The target was a putative snRNP Sm-like protein from Archaea: MMNANVNFTQERPFDLLNKSIGKQVLVRLKNNLSIRGKITSFDAHMNIVMDGAEELDSSGELKAKLGIILLRGGNIIFVSPT

The starting binder was a 124-residue nanobody (VHH): DVQLVESGGGLVQPGGSLRLSCAASGFTDSIVAMGWFRQAPGKEREFIGAISVSSGSTFYAVSEKGRFTISRDNSKNTLYLQMNSLRPEDTAVYYCAAMVFVRGTLDIWTMGYWGQGTLVTVSS

Folding the sequences together gives this model.
């Protein structure tokens, strides 16, 4: 059986993401934008709130400071620690 | 020209409920969502949740454990935060924000406008 029944809900992925709260990350969006900043929150659909968010150019250098942002989860390719 | 004014804060006992309001004036088509944040003393501003203007879909921080509900009255341009089962750690200044998209991308919403905040104190 590939899934847990209702009594064994798979909460561990959110626990791992919770442990990443407060950490600096790099986010790549499907339109090739790169955003660096601190994850402060996320929802069940992987929409991510970041603080101190910065848009990066293709060389990894700061292009713009964005402050507090919400990234729509459907457009995220990956999130990696920095 | 966009102005956000929060109201409804005050002193409430643990276990109580409170509804905050955010009246928006000068609302423009550039605003894609509205949301709530809070800031407790000595802490960073914390996202609570948001509601999309166009779809009415709600987004809640995973850290919110189902005690708070966001709603919006489109006819009055008023955003609400219903808070139940309040605890002393919910003591904070609560801020309303209106979100706009970053020009040239639809994947990023930034906080274009902030209210002045309303204080909620939860204390026995």
């Amino acid at each position: 059986m590939m899934n847990a029944n209702v009594n064994f809900t798979q909460e561990r992925p959110f626990d791992l993401l919770n442990k990443s709260i407060g950490k600096q990350v790099l986010v790549r969006l499907k339109n090739n934008l790169s955003i660096r900043g601190k994850i402060t929150s996320f929802d069940a659909h992987m929409n991510i709130v970041m603080d101190g968010a910065e848009e990066l150019d293709s060389s990894g250098e700061l292009k713009a400071k964005l402050g507090i942002i919400l990234l729509r989860g459907g457009n995220i390719i990956f999130v990696s620690p920095t | 020209d966009v102005q956000l004014v929060e109201s409804g804060g005050g002193l409430v006992q643990p276990g109580g409920s409170l509804r905050l309001s955010c009246a928006a004036s000068g609302f423009t088509d550039s605003i894609v969502a509205m949301g709530w944040f809070r800031q407790a003393p000595g802490k960073e501003r914390e996202f609570i949740g948001a509601i999309s203007v166009s779809s009415g879909s709600t987004f809640y921080a995973v850290s919110e454990k189902g005690r708070f509900t966001i709603s919006r009255d489109n006819s009055k341009n008023t955003l609400y935060l219903q808070m139940n089962s309040l605890r002393p750690e919910d003591t904070a200044v609560y801020y309303c924000a209106a979100m706009v998209f970053v020009r040239g991308t639809l994947d990023i919403w930034t906080m274009g406008y902030w209210g002045q905040g309303t204080l909620v104190t939860v204390s026995s």

The site lay mainly on the target's strands and adjoining loops. The binder's CDR3 paired backbone to backbone with target L70 and R72 and rested on nearby hydrophobic side chains, while its framework reached target K38, S41 to D43, V49 and I68. Numbering is sequential along each chain and follows no antibody scheme. All structures and binding outcomes here were computed, not measured.

## Design 1: L106→D

The predicted grip of the L106→D variant neither tightened nor loosened. Both side chains only grazed target R72, suggesting that this CDR3 position contributed little. The starting binder remained the current lead.

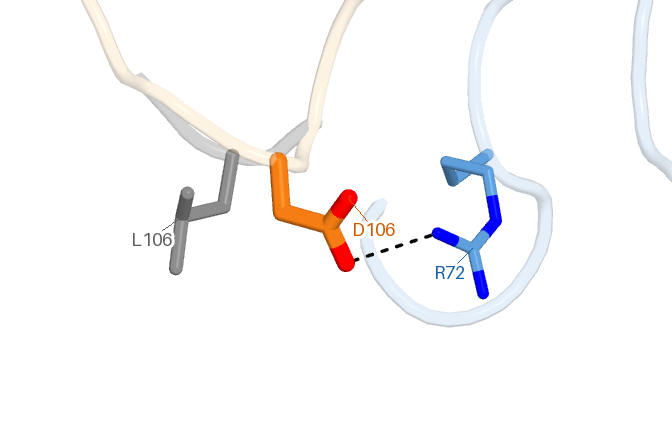
L106→D beside target R72, with the old side chain gray, the new one orange and the target blue. Here and below, any dashes link polar atoms that lie close in one sampled model; the text goes by what most predictions agree on, which may be fewer bonds.

## Design 2: W109→P

In the W109→P variant, modelled recognition of the target was far poorer than in the current lead. In CDR3, W109 had lain against target L70 and R72 and formed a backbone hydrogen bond with L70. No reliable pose emerged, plausibly because proline lacks both a backbone NH and tryptophan's reach.

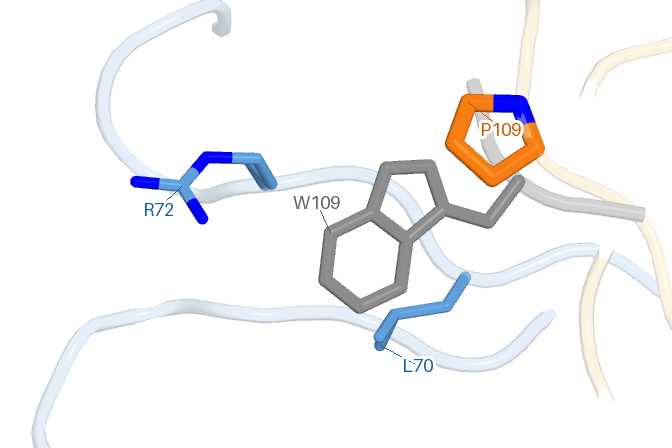
W109→P with target L70 and R72.

## Design 3: V102→I and T110→D

In terms of predicted binding, V102→I with T110→D was a large step backward. In CDR3, V102 had brushed target L66, and T110 had hydrogen-bonded to that residue's backbone. The variant could not be placed confidently. Losing the threonine hydroxyl may have mattered, but neither replacement was tested alone.

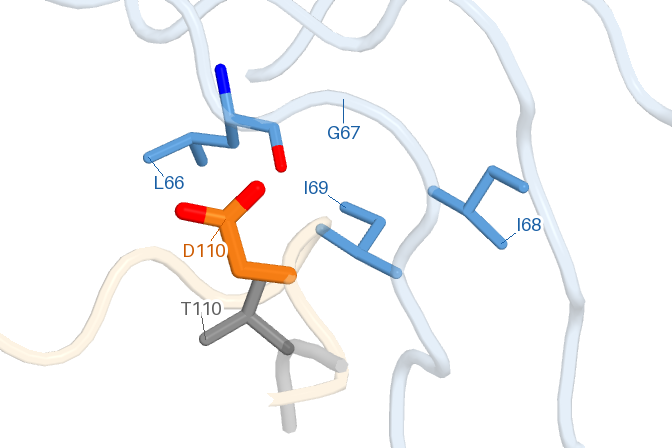
T110→D laid onto the earlier pose, with target L66 to I69.

## Design 4: W109→V

With the current lead as the baseline, W109→V sharply lowered computed affinity. The binding geometry became uncertain, perhaps because short, β-branched valine could not cover target L70 and R72 as tryptophan had.

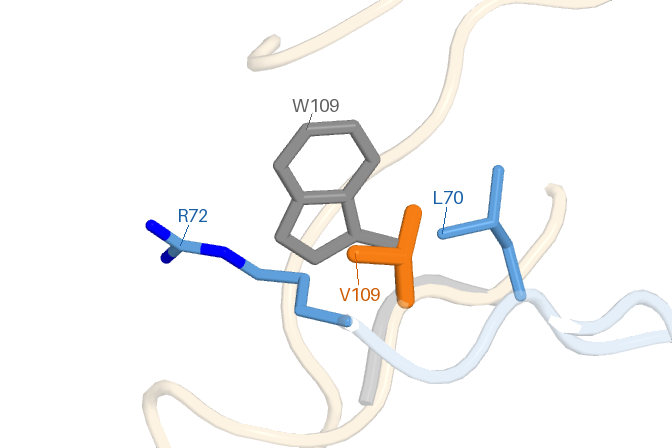
W109→V with target L70 and R72.

## Design 5: W109→V and M111→I

Following W109→V and M111→I, the target was expected to be bound far worse than by the current lead. M111, also in CDR3, had rested on target I68 and I69. No dependable pose remained, but valine alone had already caused that, leaving isoleucine's effect unknown.

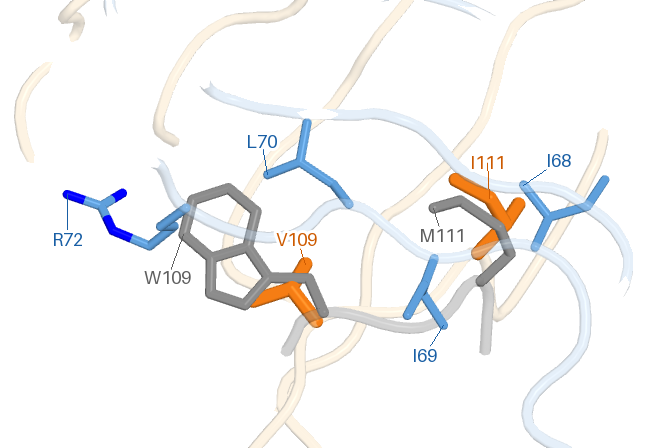
W109→V and M111→I with target I68, I69, L70 and R72.

## Design 6: W109→M and M111→F

The modelled grip of the variant with W109→M and M111→F loosened greatly. The original pair had covered target I68, I69, L70 and R72. The new pair, though hydrophobic, gave no trustworthy pose, suggesting that shape mattered at one or both positions.

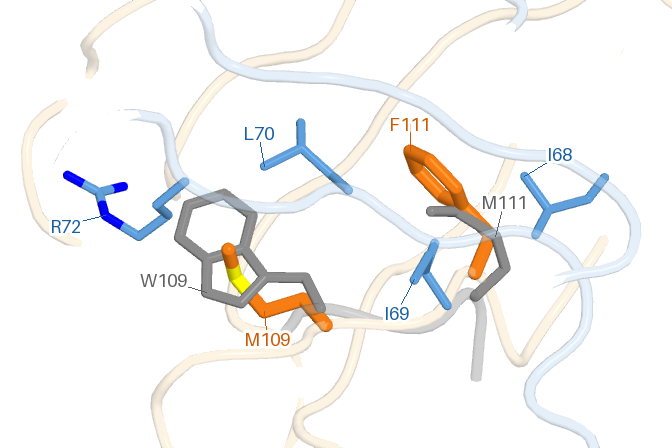
W109→M and M111→F with target I68, I69, L70 and R72.

## Design 7: S52→D

In the S52→D variant, predicted recognition improved over the current lead. S52 in CDR2 had made no lasting target contact, whereas aspartate just reached target R72, probably offering a favorable opposite charge. Binder M111 also gained a backbone hydrogen bond with target I68. The replacement was carried forward.

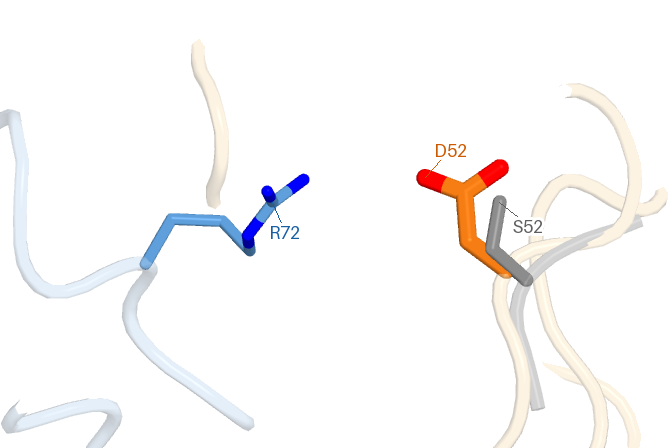
S52→D with target R72.

## Design 8: D107→I

In terms of computed binding, D107→I was a step backward from the current lead. This CDR3 position kept its backbone bond with target R72 and its packing against target N75, but traded a hydrogen bond to N75 for contact with target L29. A bulky, branched side chain may have fitted this partly polar spot poorly.

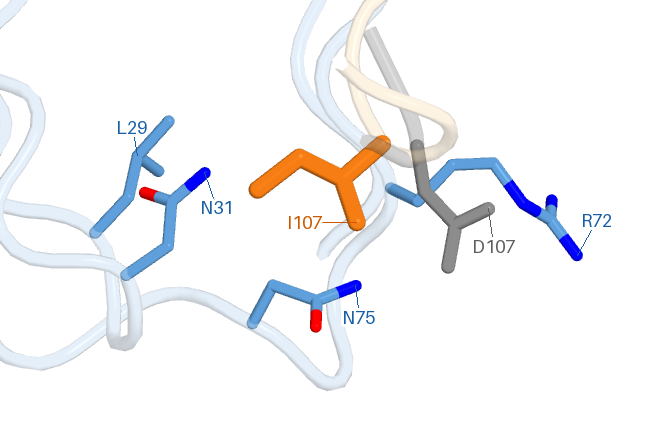
D107→I with target L29, N31, R72 and N75.

## Design 9: W109→V

Against the current lead, now carrying D52, W109→V greatly lowered predicted affinity. Again no reliable pose emerged, so the added aspartate apparently could not make up for tryptophan's packing on target L70 and R72.

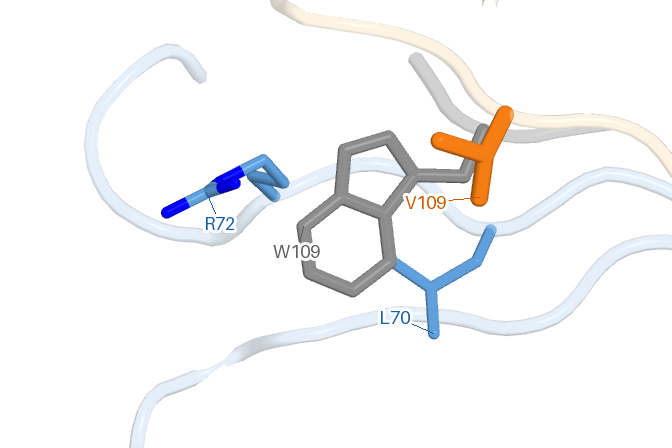
W109→V beside target L70 and R72.

## Design 10: M111→Y

Following M111→Y, the target was predicted to be bound far worse. Methionine had fitted against target I68 and I69, with a backbone bond to I68. The variant had no convincing pose, possibly because a rigid ring could not fit where the flexible chain had.

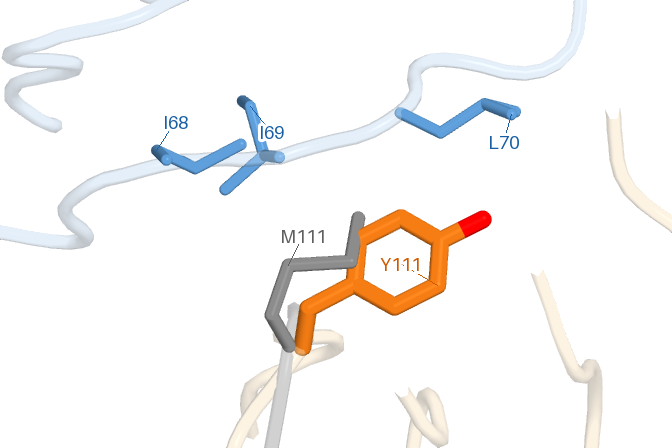
M111→Y laid onto the earlier pose, with target I68, I69 and L70.

## Design 11: I108→Y

The computed grip of the I108→Y variant loosened. In CDR3, isoleucine had nestled among target L29, I35, I69 and L71. Tyrosine kept the latter two and reached target L66, but lost L29 and I35. Although binder D107 gained a backbone hydrogen bond to target N75, binder V102 and T110 lost their contacts with target L66, suggesting that the ring displaced the loop.

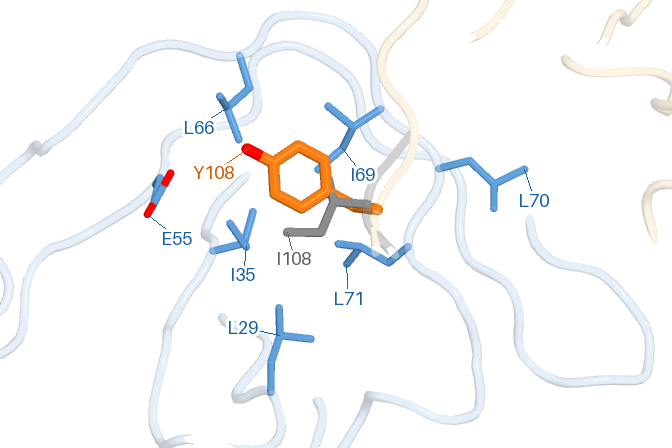
I108→Y amid target L29, I35, L66, I69 and L71.

## Design 12: L106→D and D107→A

With L106→D and D107→A, modelled recognition improved over the current lead. D106 grazed target R72, where leucine had lacked steady contact. A107 kept the backbone bond with R72 and the packing on target N75, but lost the hydrogen bond to N75. Isoleucine had lost that bond too, so alanine's small size may have helped. Although L106→D had been neutral in the starting binder, neither replacement was isolated here. Both were carried forward.

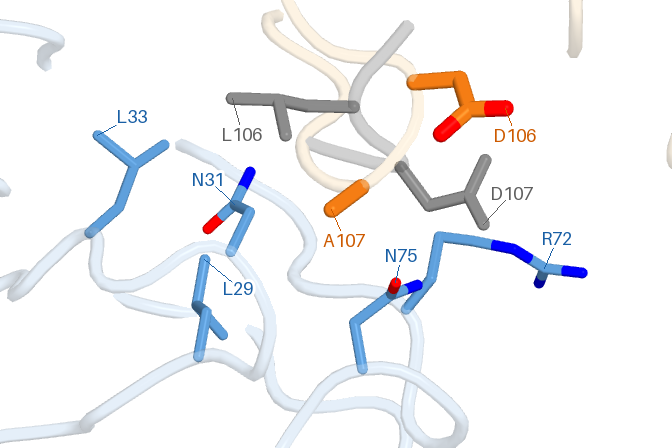
L106→D and D107→A with target L29, N31, L33, R72 and N75.

## Design 13: D29→S

In terms of predicted binding, D29→S was neither a gain nor a loss. Neither residue at this CDR1 position made steady contact with the target, and the replacement was not kept.

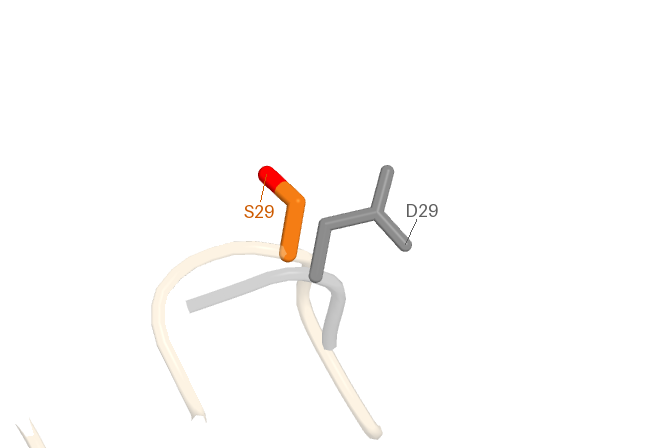
D29→S, with no target residue close enough to draw.

## Design 14: M111→Y

With the current lead as the baseline, M111→Y steeply lowered expected affinity. Methionine had still lain on target I68 and I69, and tyrosine again left the pose unresolved, consistent with limited room there.

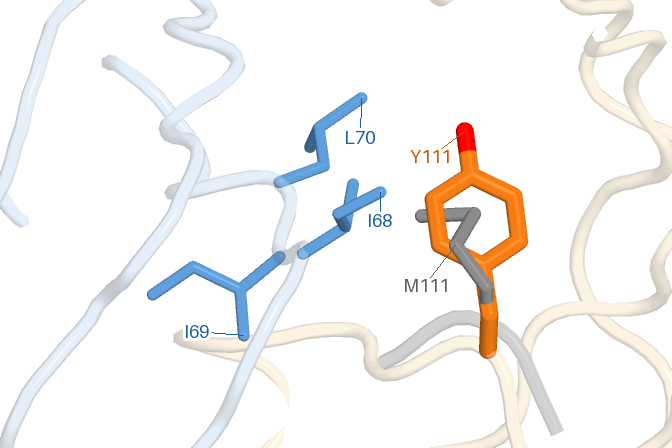
M111→Y with target I68, I69 and L70.

## Design 15: F59→R and W109→Y

Following F59→R and W109→Y, modelled binding was far worse than for the current lead. F59 in CDR2 had contacted target D43 and L70, sharing L70 with binder W109. No credible pose was found. More polar side chains may have suited that leucine poorly, but their effects could not be separated.

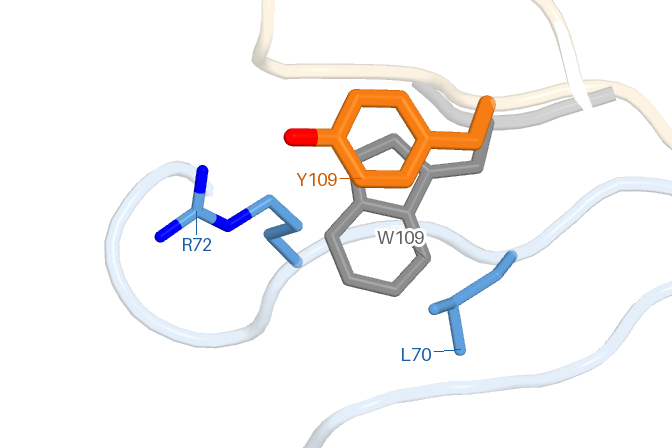
W109→Y with target L70 and R72.

## Design 16: W109→L

The predicted grip of the W109→L variant stayed about the same. Leucine preserved the backbone bond with target L70 and the packing on L70 and R72, so an aromatic ring appeared dispensable in this background. Target R72 also gained a salt bridge with binder D52 and a backbone hydrogen bond with binder D106, while binder E44 no longer lay near the like-charged target D51. These shifts may have offset the smaller side chain. The current lead kept W109.

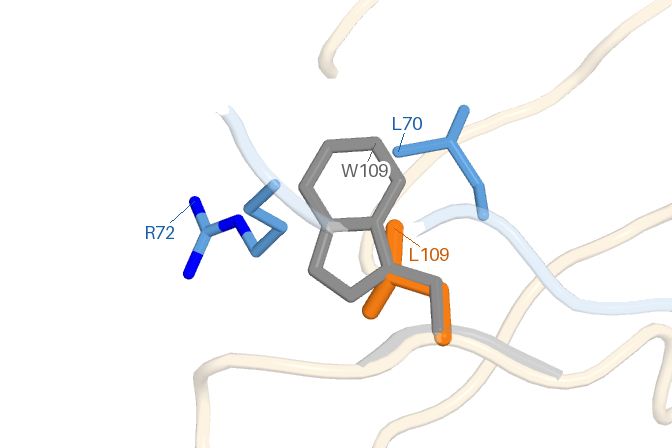
W109→L with target L70 and R72.

## Design 17: V102→L

In the V102→L variant, computed recognition improved over the current lead. Both residues lay against target L66, but neighboring binder R103 gained a salt bridge with target E55, while also nearing the like-charged target K63. The longer leucine may have seated the loop more favorably. It was carried forward.

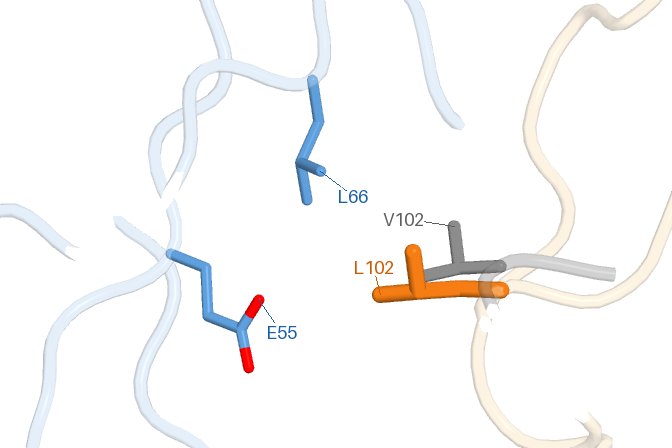
V102→L with target E55 and L66.

## Design 18: W109→Q

In terms of modelled binding, W109→Q was a large step backward. The variant could not be positioned reliably, plausibly because a polar amide was a poor substitute for hydrophobic contact with target L70 and the aliphatic stem of target R72.

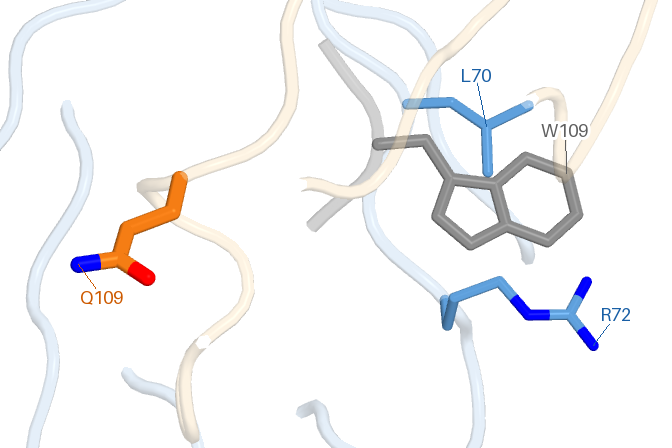
W109→Q laid onto the earlier pose, with target L70 and R72.

## The best design and what the target favored

The best design carried S52→D, V102→L, L106→D and D107→A, and was predicted to bind far better than the start, with a confidently modelled interface: DVQLVESGGGLVQPGGSLRLSCAASGFTDSIVAMGWFRQAPGKEREFIGAIDVSSGSTFYAVSEKGRFTISRDNSKNTLYLQMNSLRPEDTAVYYCAAMVFLRGTDAIWTMGYWGQGTLVTVSS

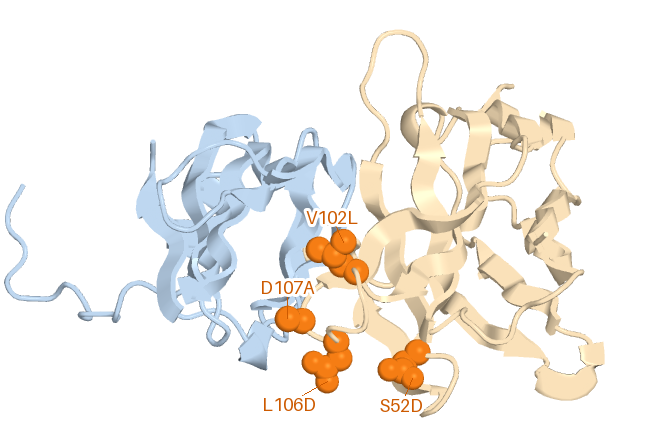
The final complex, with the target pale blue, the binder pale orange and side chains differing from the start as orange spheres.

The predictions favored a CDR3 that paired its backbone with target L70 and R72 and laid well-fitted hydrophobic side chains alongside. On the binder, that meant isoleucine over tyrosine at 108, tryptophan at 109 (or leucine, in the one background tested) and methionine at 111. Binder F37 and W114 on target I68, F47 on target V49, V62 on target F42 and the E44 salt bridge to target K38 supported this core but were never varied.

Around the core, the predictions favored binder L102 against target L66, an acidic residue at 52 near target R72, and small A107 together with D106. They disfavored isoleucine at 107, proline, valine or glutamine at 109, and tyrosine at 108 or 111.